The starting design is a helical, 88-residue minibinder modelled against a CheY-like receiver domain from Paracoccus chinensis.

Target sequence: MTANPPLAALKGCRVLVVEDEFFQAKDLARALSEAGAVPVGPVPSFRDAVEALDRNDVIDAAVLDINLRGQMAYEVADVLASRGIPFLFATGYDPELLPEAHRDRPIYEKPFRMDYLLAGVASLCAQSAAKA

Starting design: NEEEEEEEEEEVRLFLEKNKSYAGQDPSPEIAELMSELYLRKRRGESDAEAIYEKALAKVEEQAKTASPEERRKLERARRELDYIMAQ

Backbone model:
């Protein structure tokens, strides 16, 4: 019996968090860290997200909040896709607003349960580990 | 208790220090203090959180009356954060 194999994939997984709301970002980073992952950032903007991607040799997965004010999360999604980094969206908006290129990504609508989000991230981490 | 309260307050401060890109995001010091207090009380399970939430919302609405577009965006973010905190 394995107790929650998807969450085991979080161990050591480096996860970029792009979220503009401070307390939500803090709670997500804490939840990831408590589950054994390594949060990268969190960062509040597209500019900061790209800098984090450039400054870190390894990023295994990303969580994108498409509620980024003044910048669309889609530009970050394009960079992640070009680098082969798996990612998911967390959103308080209608998922139908996503560009066609990113509609196949996992989407977690706010308010979401943290354990469900962590399972989604674990799946991304497992996907990234299979490529290594 | 007092030891847990100090630890939680320090945790928020250290997170902000480590993540300085979030600095300056708040619409005013008054709202920032209320949001931090609300967050800490919710994590401690305290029953008086609703009063702080209502006070913070009133400040957001008051400041919105004269807000520039940039200030309004910060106030909208603060409202979303207040709602997030209360839902925890």
């Amino acid at each position: 019996m394995t107790a929650n194999p998807p969450l085991a994939a979080l161990k050591g997984c480096r996860v970029l968090v792009v979220e503009d709301e401070f307390f939500q970002a803090k709670d997500l980073a804490r939840a990831l860290s408590e589950a054994g992952a390594v949060p990268v950032g969190p960062v509040p903007s597209f500019r900061d997200a790209v800098e984090a991607l450039d400054r870190n040799d390894v990023i295994d997965a990303a969580v994108l909040d498409i509620n980024l004010r003044g910048q669309m999360a889609y530009e970050v999604a394009d960079v992640l896709a070009s680098r082969g980094i798996p990612f998911l969206f967390a959103t308080g908006y209608d998922p139908e607003l996503l560009p066609e290129a990113h509609r196949d990504r996992p989407i977690y609508e706010k308010p979401f349960r943290m354990d469900y989000l962590l399972a989604g991230v674990a799946s991304l981490c497992a996907q990234s580990a299979a490529k290594a | 208790n007092e030891e847990e309260e100090e630890e939680e307050e320090e945790e928020v401060r250290l997170f902000l220090e480590k993540n300085k890109s979030y600095a300056g995001q708040d619409p005013s010091p008054e709202i920032a203090e209320l949001m931090s207090e609300l967050y800490l009380r919710k994590r401690r399970g305290e029953s008086d959180a609703e009063a702080i939430y209502e006070k913070a919302l009133a400040k957001v609405e008051e400041q919105a009356k004269t807000a520039s577009p940039e200030e309004r965006r910060k106030l909208e973010r603060a409202r979303r954060e207040l709602d997030y905190i209360m839902a925890q």

The binder sits around the start of a target helix carrying F22, F23, K26 and D27. Binder helices 1 and 3 lie against this helix, while helix 2 reaches the target loops at E19–D20 and P42–P44. Helix 5 meets the target's acidic D20 and E21, along with the first helical turn. All structures and effects on binding here are computed, not measured. Each mutant is compared with the baseline, the best design up to that point.

## Mutant 1: E11F, F15Y, E81Q

Binder E11 forms salt bridges with target K26 and R30, and binder F15 rests on target F22, K26, A29 and P42. In helix 5, E81 hydrogen-bonds to the backbone of target F22 and F23. Predicted affinity is far lower after the three mutations, and the binder finds no reliable position. Two charges disappear and a hydroxyl enters a largely nonpolar contact, but these effects cannot be separated.

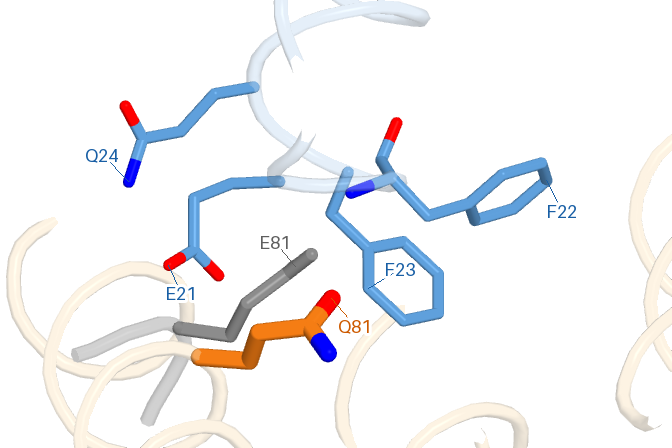
Close-up of E81Q near target E21–Q24, with the old side chain in gray, the new one in orange and target residues in blue. Throughout, dashed lines are the polar contacts of just the one model drawn; the text counts only contacts that most of the models share.

## Mutant 2: S21V

Binder S21, in helix 2, lies against target P44. Valine here is computed to be strongly unfavorable, leaving the docking uncertain. The small original contact does not explain so large an effect, though branching next to the backbone may suit this helical position poorly.

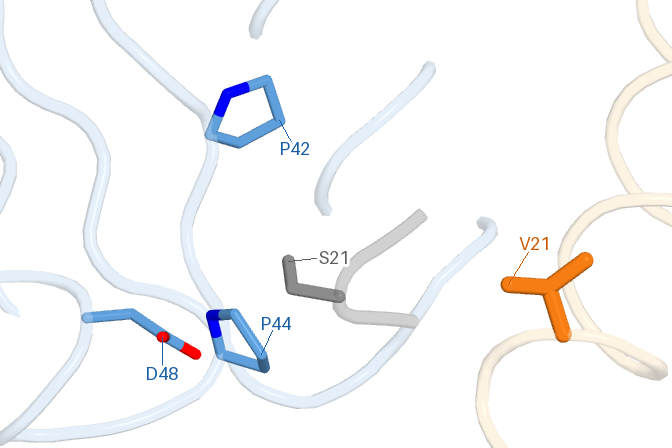
S21V overlaid on the baseline pose, beside target P42, P44 and D48.

## Mutant 3: Y22M

Binder Y22 hydrogen-bonds to the backbone of target E19 and V43 and nestles among D20, F22, A25 and P42–P44. With methionine, the modelled interaction gets weaker. M22 makes no lasting contact, the binder shifts, and its V12 leaves target F22 and K26. Tyrosine probably anchors helix 2 through a combination of flat ring and hydroxyl that methionine cannot supply.

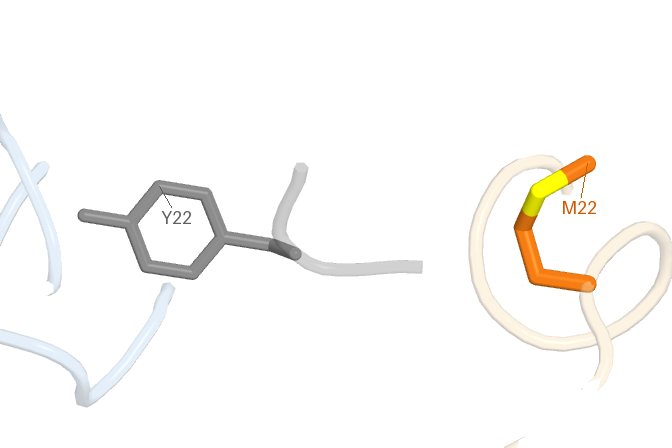
Y22M with the old binder overlaid on the mutant's pose and no target residues drawn.

## Mutant 4: R80L

Binder R80, in helix 5, forms salt bridges with target D20 and E21. The mutation is expected to hurt binding. Leucine only grazes target E21, Q24 and Y93, and binder R77 also loses its bridge to D20. A few nonpolar contacts appear elsewhere, but they apparently cannot make up for lost charge pairing at this acidic loop.

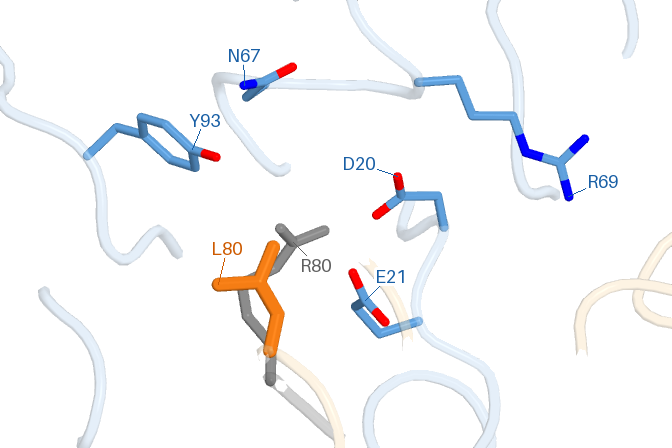
R80L with target D20, E21, N67, R69 and Y93.

## Mutant 5: E81H

Binder E81 fits against target E21, F22 and F23 and bonds to the backbone of the latter two. Predicted affinity falls sharply with histidine, and no dependable complex emerges. The first turn of a helix exposes backbone NH groups, which a carboxylate is well suited to cap. Histidine probably cannot reproduce that arrangement.

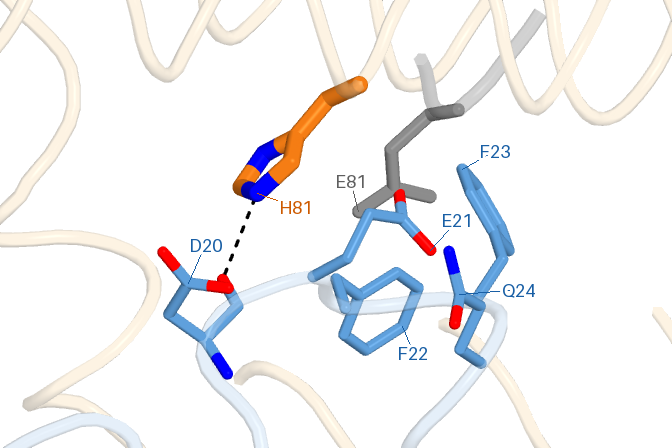
E81H beside target residues D20 through Q24.

## Mutant 6: Y84H

Binder Y84, in helix 5, covers target F23, Q24 and D27 and hydrogen-bonds to D27. The modelled interaction becomes much weaker, with no well-defined placement. Histidine can also donate a hydrogen bond, but it is shorter and may be unable to span the same surface while reaching D27.

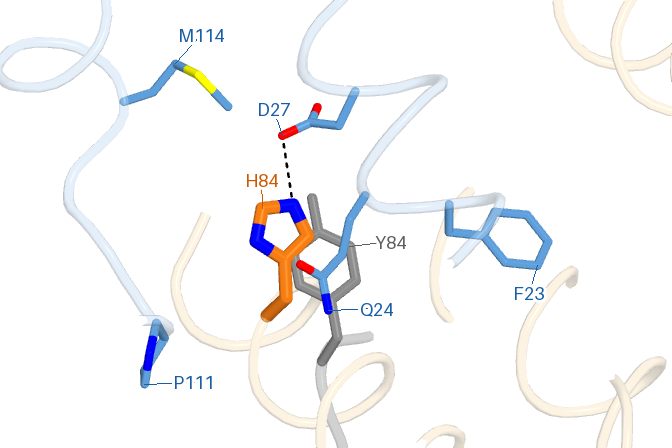
Y84H near target F23, Q24 and D27.

## Mutant 7: Y22F, S36R, R80E

Binder Y22 bonds to the target backbone at E19 and V43, binder S36 in helix 3 brushes target F23, and binder R80 pairs with target D20 and E21. This combination is computed to be highly unfavorable, and its docking is unresolved. The missing hydroxyl, the bulky arginine and a new negative charge facing two acids could all contribute.

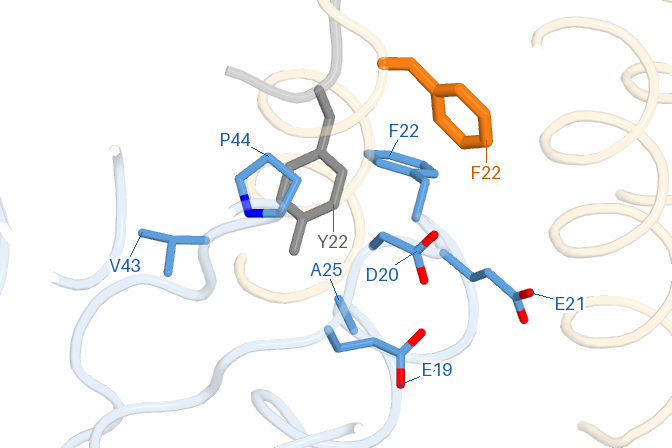
Y22F overlaid on the baseline pose, near target E19–F22, A25, V43 and P44.

## Mutant 8: E81F

Binder E81 both hydrogen-bonds to target F22 and F23 and lies against them. Phenylalanine in its place is expected to hurt badly, and the binder has no convincing position. Despite the aromatic neighbors, the site seems to need an acceptor for the backbone NH groups, and this side chain has none.

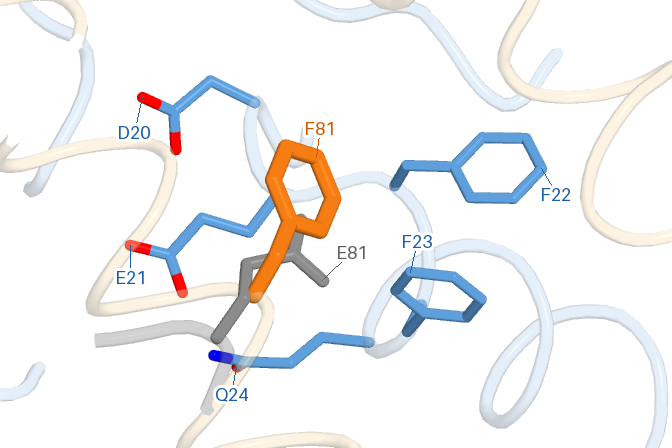
E81F overlaid on the baseline pose, beside target D20–Q24.

## Mutant 9: N19R, Y22H, E81T

Binder N19, in a loop, touches target P42, while binder Y22 and E81 each bond to the target backbone. Predicted affinity is much lower, and no reliable binding mode remains. Histidine and threonine are both polar, but they may be too short to preserve those bonds. The arginine's share is unknown.

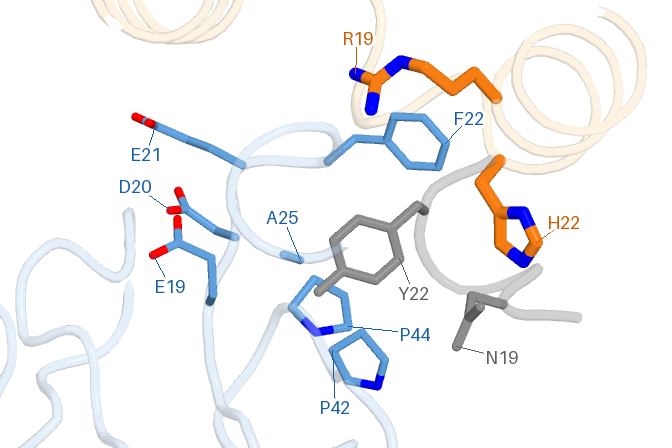
Y22H and N19R overlaid on the baseline pose, near target E19–F22, A25, P42 and P44.

## Mutant 10: F15W, R73E, R80Y

Binder F15 rests on target F22, K26, A29 and P42. In helix 5, R73 touches target R69 and R80 pairs with target D20 and E21. The modelled interaction weakens, and the binder docks differently. W15 has no consistent partner, while E73 meets target F22 and F23 and forms a salt bridge with K26. Y80 takes the site that binder Y22 held, including the backbone bonds to target E19 and V43. That site evidently suits tyrosine, even in a less favorable overall arrangement.

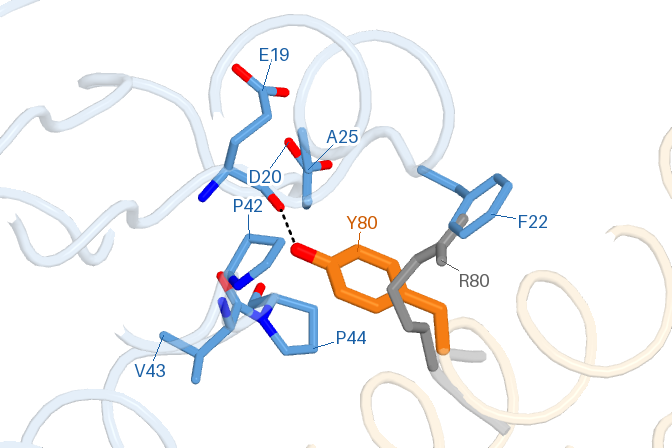
R80Y near target E19, D20, F22, A25 and P42–P44, with the old binder overlaid on the mutant's pose.

## Mutant 11: Q25N, R73I, R80L

Binder Q25, in helix 2, bonds to the backbone of target D20. Binder R73 touches target R69, and binder R80 bridges to the acidic loop. Together the mutations are computed to be unfavorable. N25 and I73 make no stable contacts, L80 only skims target Q24 and Y93, and binder E11 loses its bridge to target K26. R80L was already unfavorable alone, so the effects of the other two remain unclear.

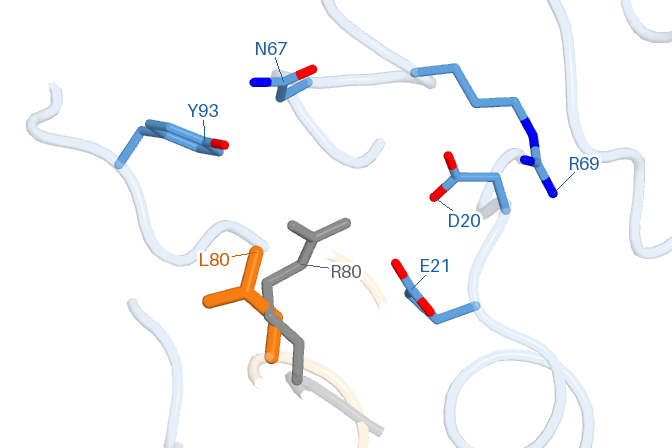
R80L in this triple mutant, with target D20, E21, N67, R69 and Y93.

## Mutant 12: V12E, E81N, Y84S

Binder V12, in helix 1, touches target F22 and K26. Binder E81 caps the target helix, and binder Y84 bonds to target D27. Predicted affinity drops steeply, and the placement becomes uncertain. Shortening two hydrogen-bonding side chains while putting a charge beside target F22 plausibly disturbs several contacts at once.

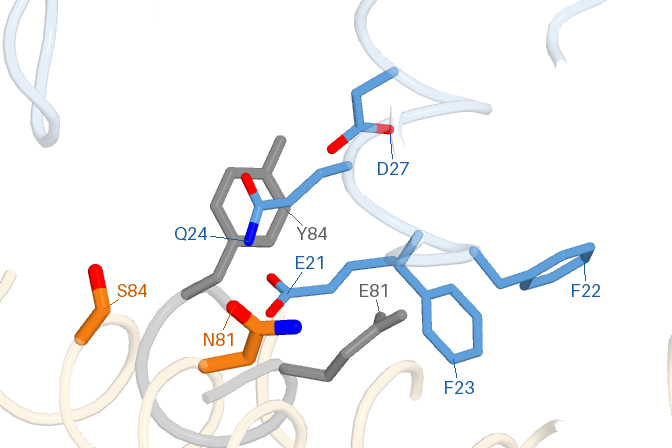
E81N and Y84S overlaid on the baseline pose, near target E21–Q24 and D27.

## Mutant 13: D26F

Binder D26 lies in the loop after helix 2 and has no persistent contact with the target. With phenylalanine, the modelled interaction gets stronger. The new ring settles against target F22 and F23, and binder M35 now reaches F23 too. Three polar contacts are lost: binder E11 to target R30, binder Y39 to target K26, and binder R80 to target D20. Covering the two aromatic rings appears to outweigh those losses, and D26F joins the baseline.

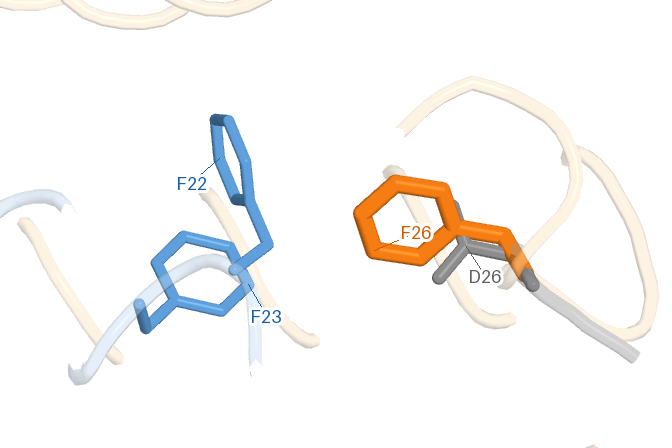
D26F beside target F22 and F23.

## Mutant 14: L16I, Q25R, E81K

Binder L16, in helix 1, touches target F22, and binder Q25 bonds to the backbone of target D20. In the new baseline, binder E81 bonds to the backbone of target F22, F23 and Q24, close to the like-charged E21. The trio is expected to hurt binding severely and gives no trustworthy pose. Lysine might seem a better neighbor for E21, but it cannot accept hydrogen bonds from the backbone. That is a likely cause, although the other mutations may contribute.

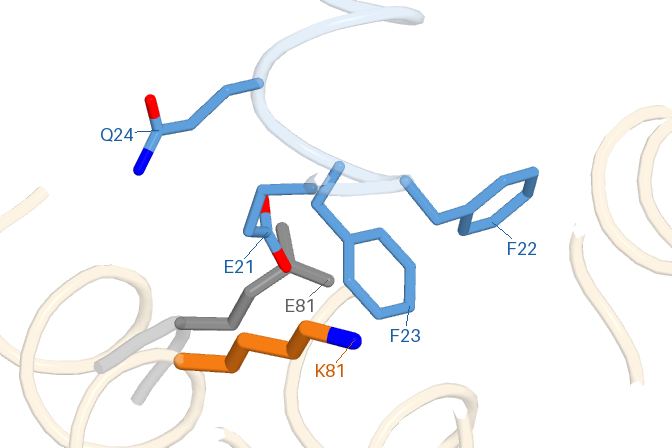
E81K near target E21, F22, F23 and Q24.

## Mutant 15: S21N, S36T, R77S

Binder S21 touches target P44, and binder S36 brushes target F23. In helix 5, R77 forms a salt bridge and a backbone hydrogen bond with target D20 and lies against E21. Predicted affinity is higher for this mutant. N21 bonds to the backbone of target P42, T36 presses against target F23, and S77 bonds to target E21. Binder Q25 gains contact with target P44, while binder Y39 leaves target K26.

Asparagine offers an amide without valine's branching next to the backbone, and threonine adds a methyl group beside an aromatic ring. Both changes plausibly help, but none of the three mutations is tested alone. All are carried into the baseline.

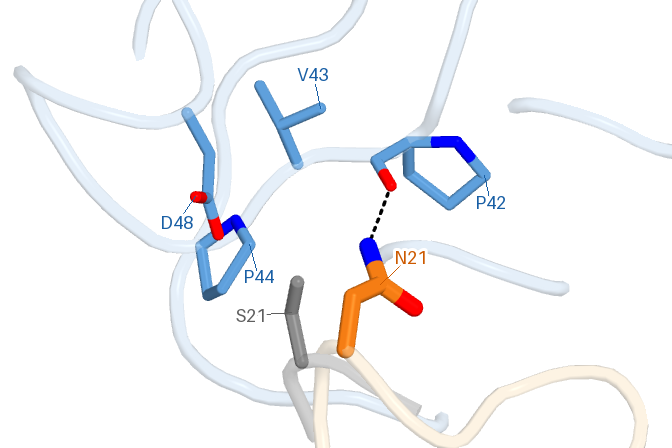
S21N with target P42, V43, P44 and D48.

## Mutant 16: N21S, Y22F, Y84N

Binder N21 bonds to the backbone of target P42, binder Y22 to that of target E19 and V43, and binder Y84 to target D27. The modelled interaction gets far weaker. The restored serine only grazes target P44. The binder's new F22 keeps the ring contacts but loses both hydrogen bonds, and N84 has no regular partner, although binder Q88 picks up target D27. The combined loss suggests that ring packing cannot stand in for this set of polar contacts.

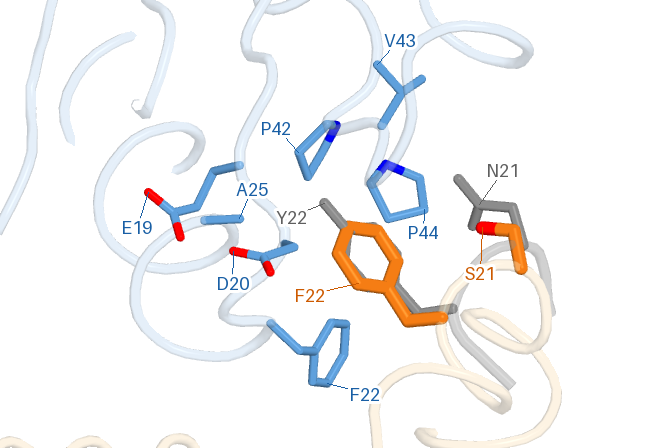
Y22F and N21S near target E19, D20, F22, A25 and P42–P44.

## Mutant 17: S77N, E81D, Y84F

Binder S77 bonds to target E21, binder E81 caps the target helix, and binder Y84 lies on target Q24 and bonds to D27. These chemically conservative mutations are computed to be very unfavorable, with no secure docking. Aspartate keeps the charge but has less reach, and phenylalanine keeps the ring but lacks the hydroxyl. Precise geometry probably matters, though no single mutation can be blamed.

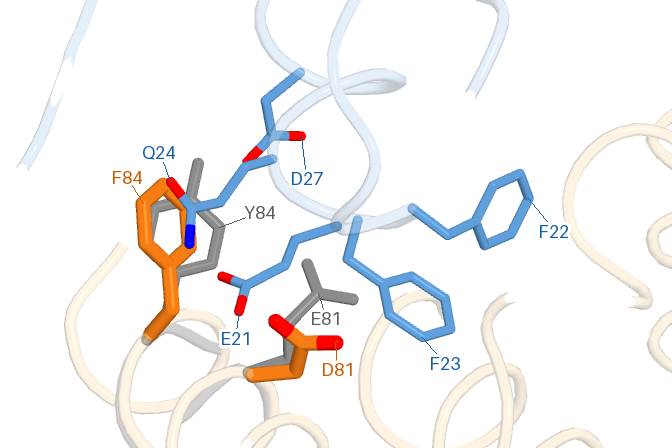
Y84F and E81D overlaid on the baseline pose, near target E21–Q24 and D27.

## What the target favors

The best design is mutant 15, which carries S21N, D26F, S36T and R77S. Its interface is modelled with confidence, and its predicted affinity is far higher than that of the starting design.

Final design: NEEEEEEEEEEVRLFLEKNKNYAGQFPSPEIAELMTELYLRKRRGESDAEAIYEKALAKVEEQAKTASPEERRKLESARRELDYIMAQ

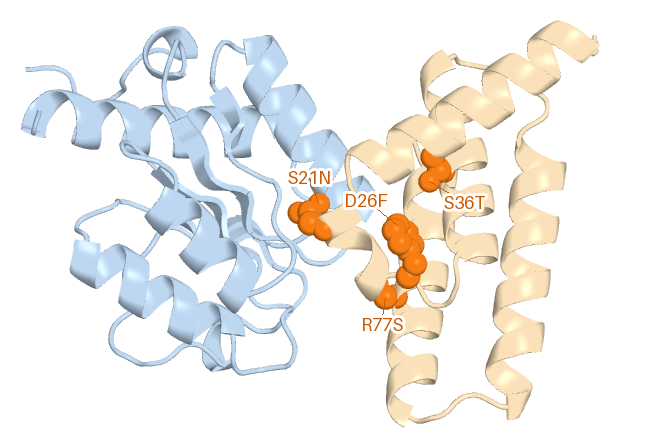
The final complex, with the target in pale blue, the binder in pale orange and side chains that differ from the start as orange spheres.

The predictions favor three anchors on the binder: glutamate at 81 to cap the target helix, tyrosine at 22 to reach the backbone of target E19 and V43, and tyrosine at 84 to bond to target D27. Each has at least one single replacement that is computed to be unfavorable.

Around these anchors, the predictions favor nonpolar cover for target F22 and F23. The clearest evidence comes from phenylalanine at binder position 26, with F15, M35, T36, Y39 and I85 completing the surface. At the target's acidic loop, arginine at binder position 80 is preferred to leucine. Asparagine at 21 and serine at 77 supply hydrogen bonds to target P42 and E21, though their support comes only from a combined mutant.

The changes to avoid are valine at binder position 21, loss of the positive charge at 80, and any shortening of the anchors or removal of their hydrogen-bonding groups.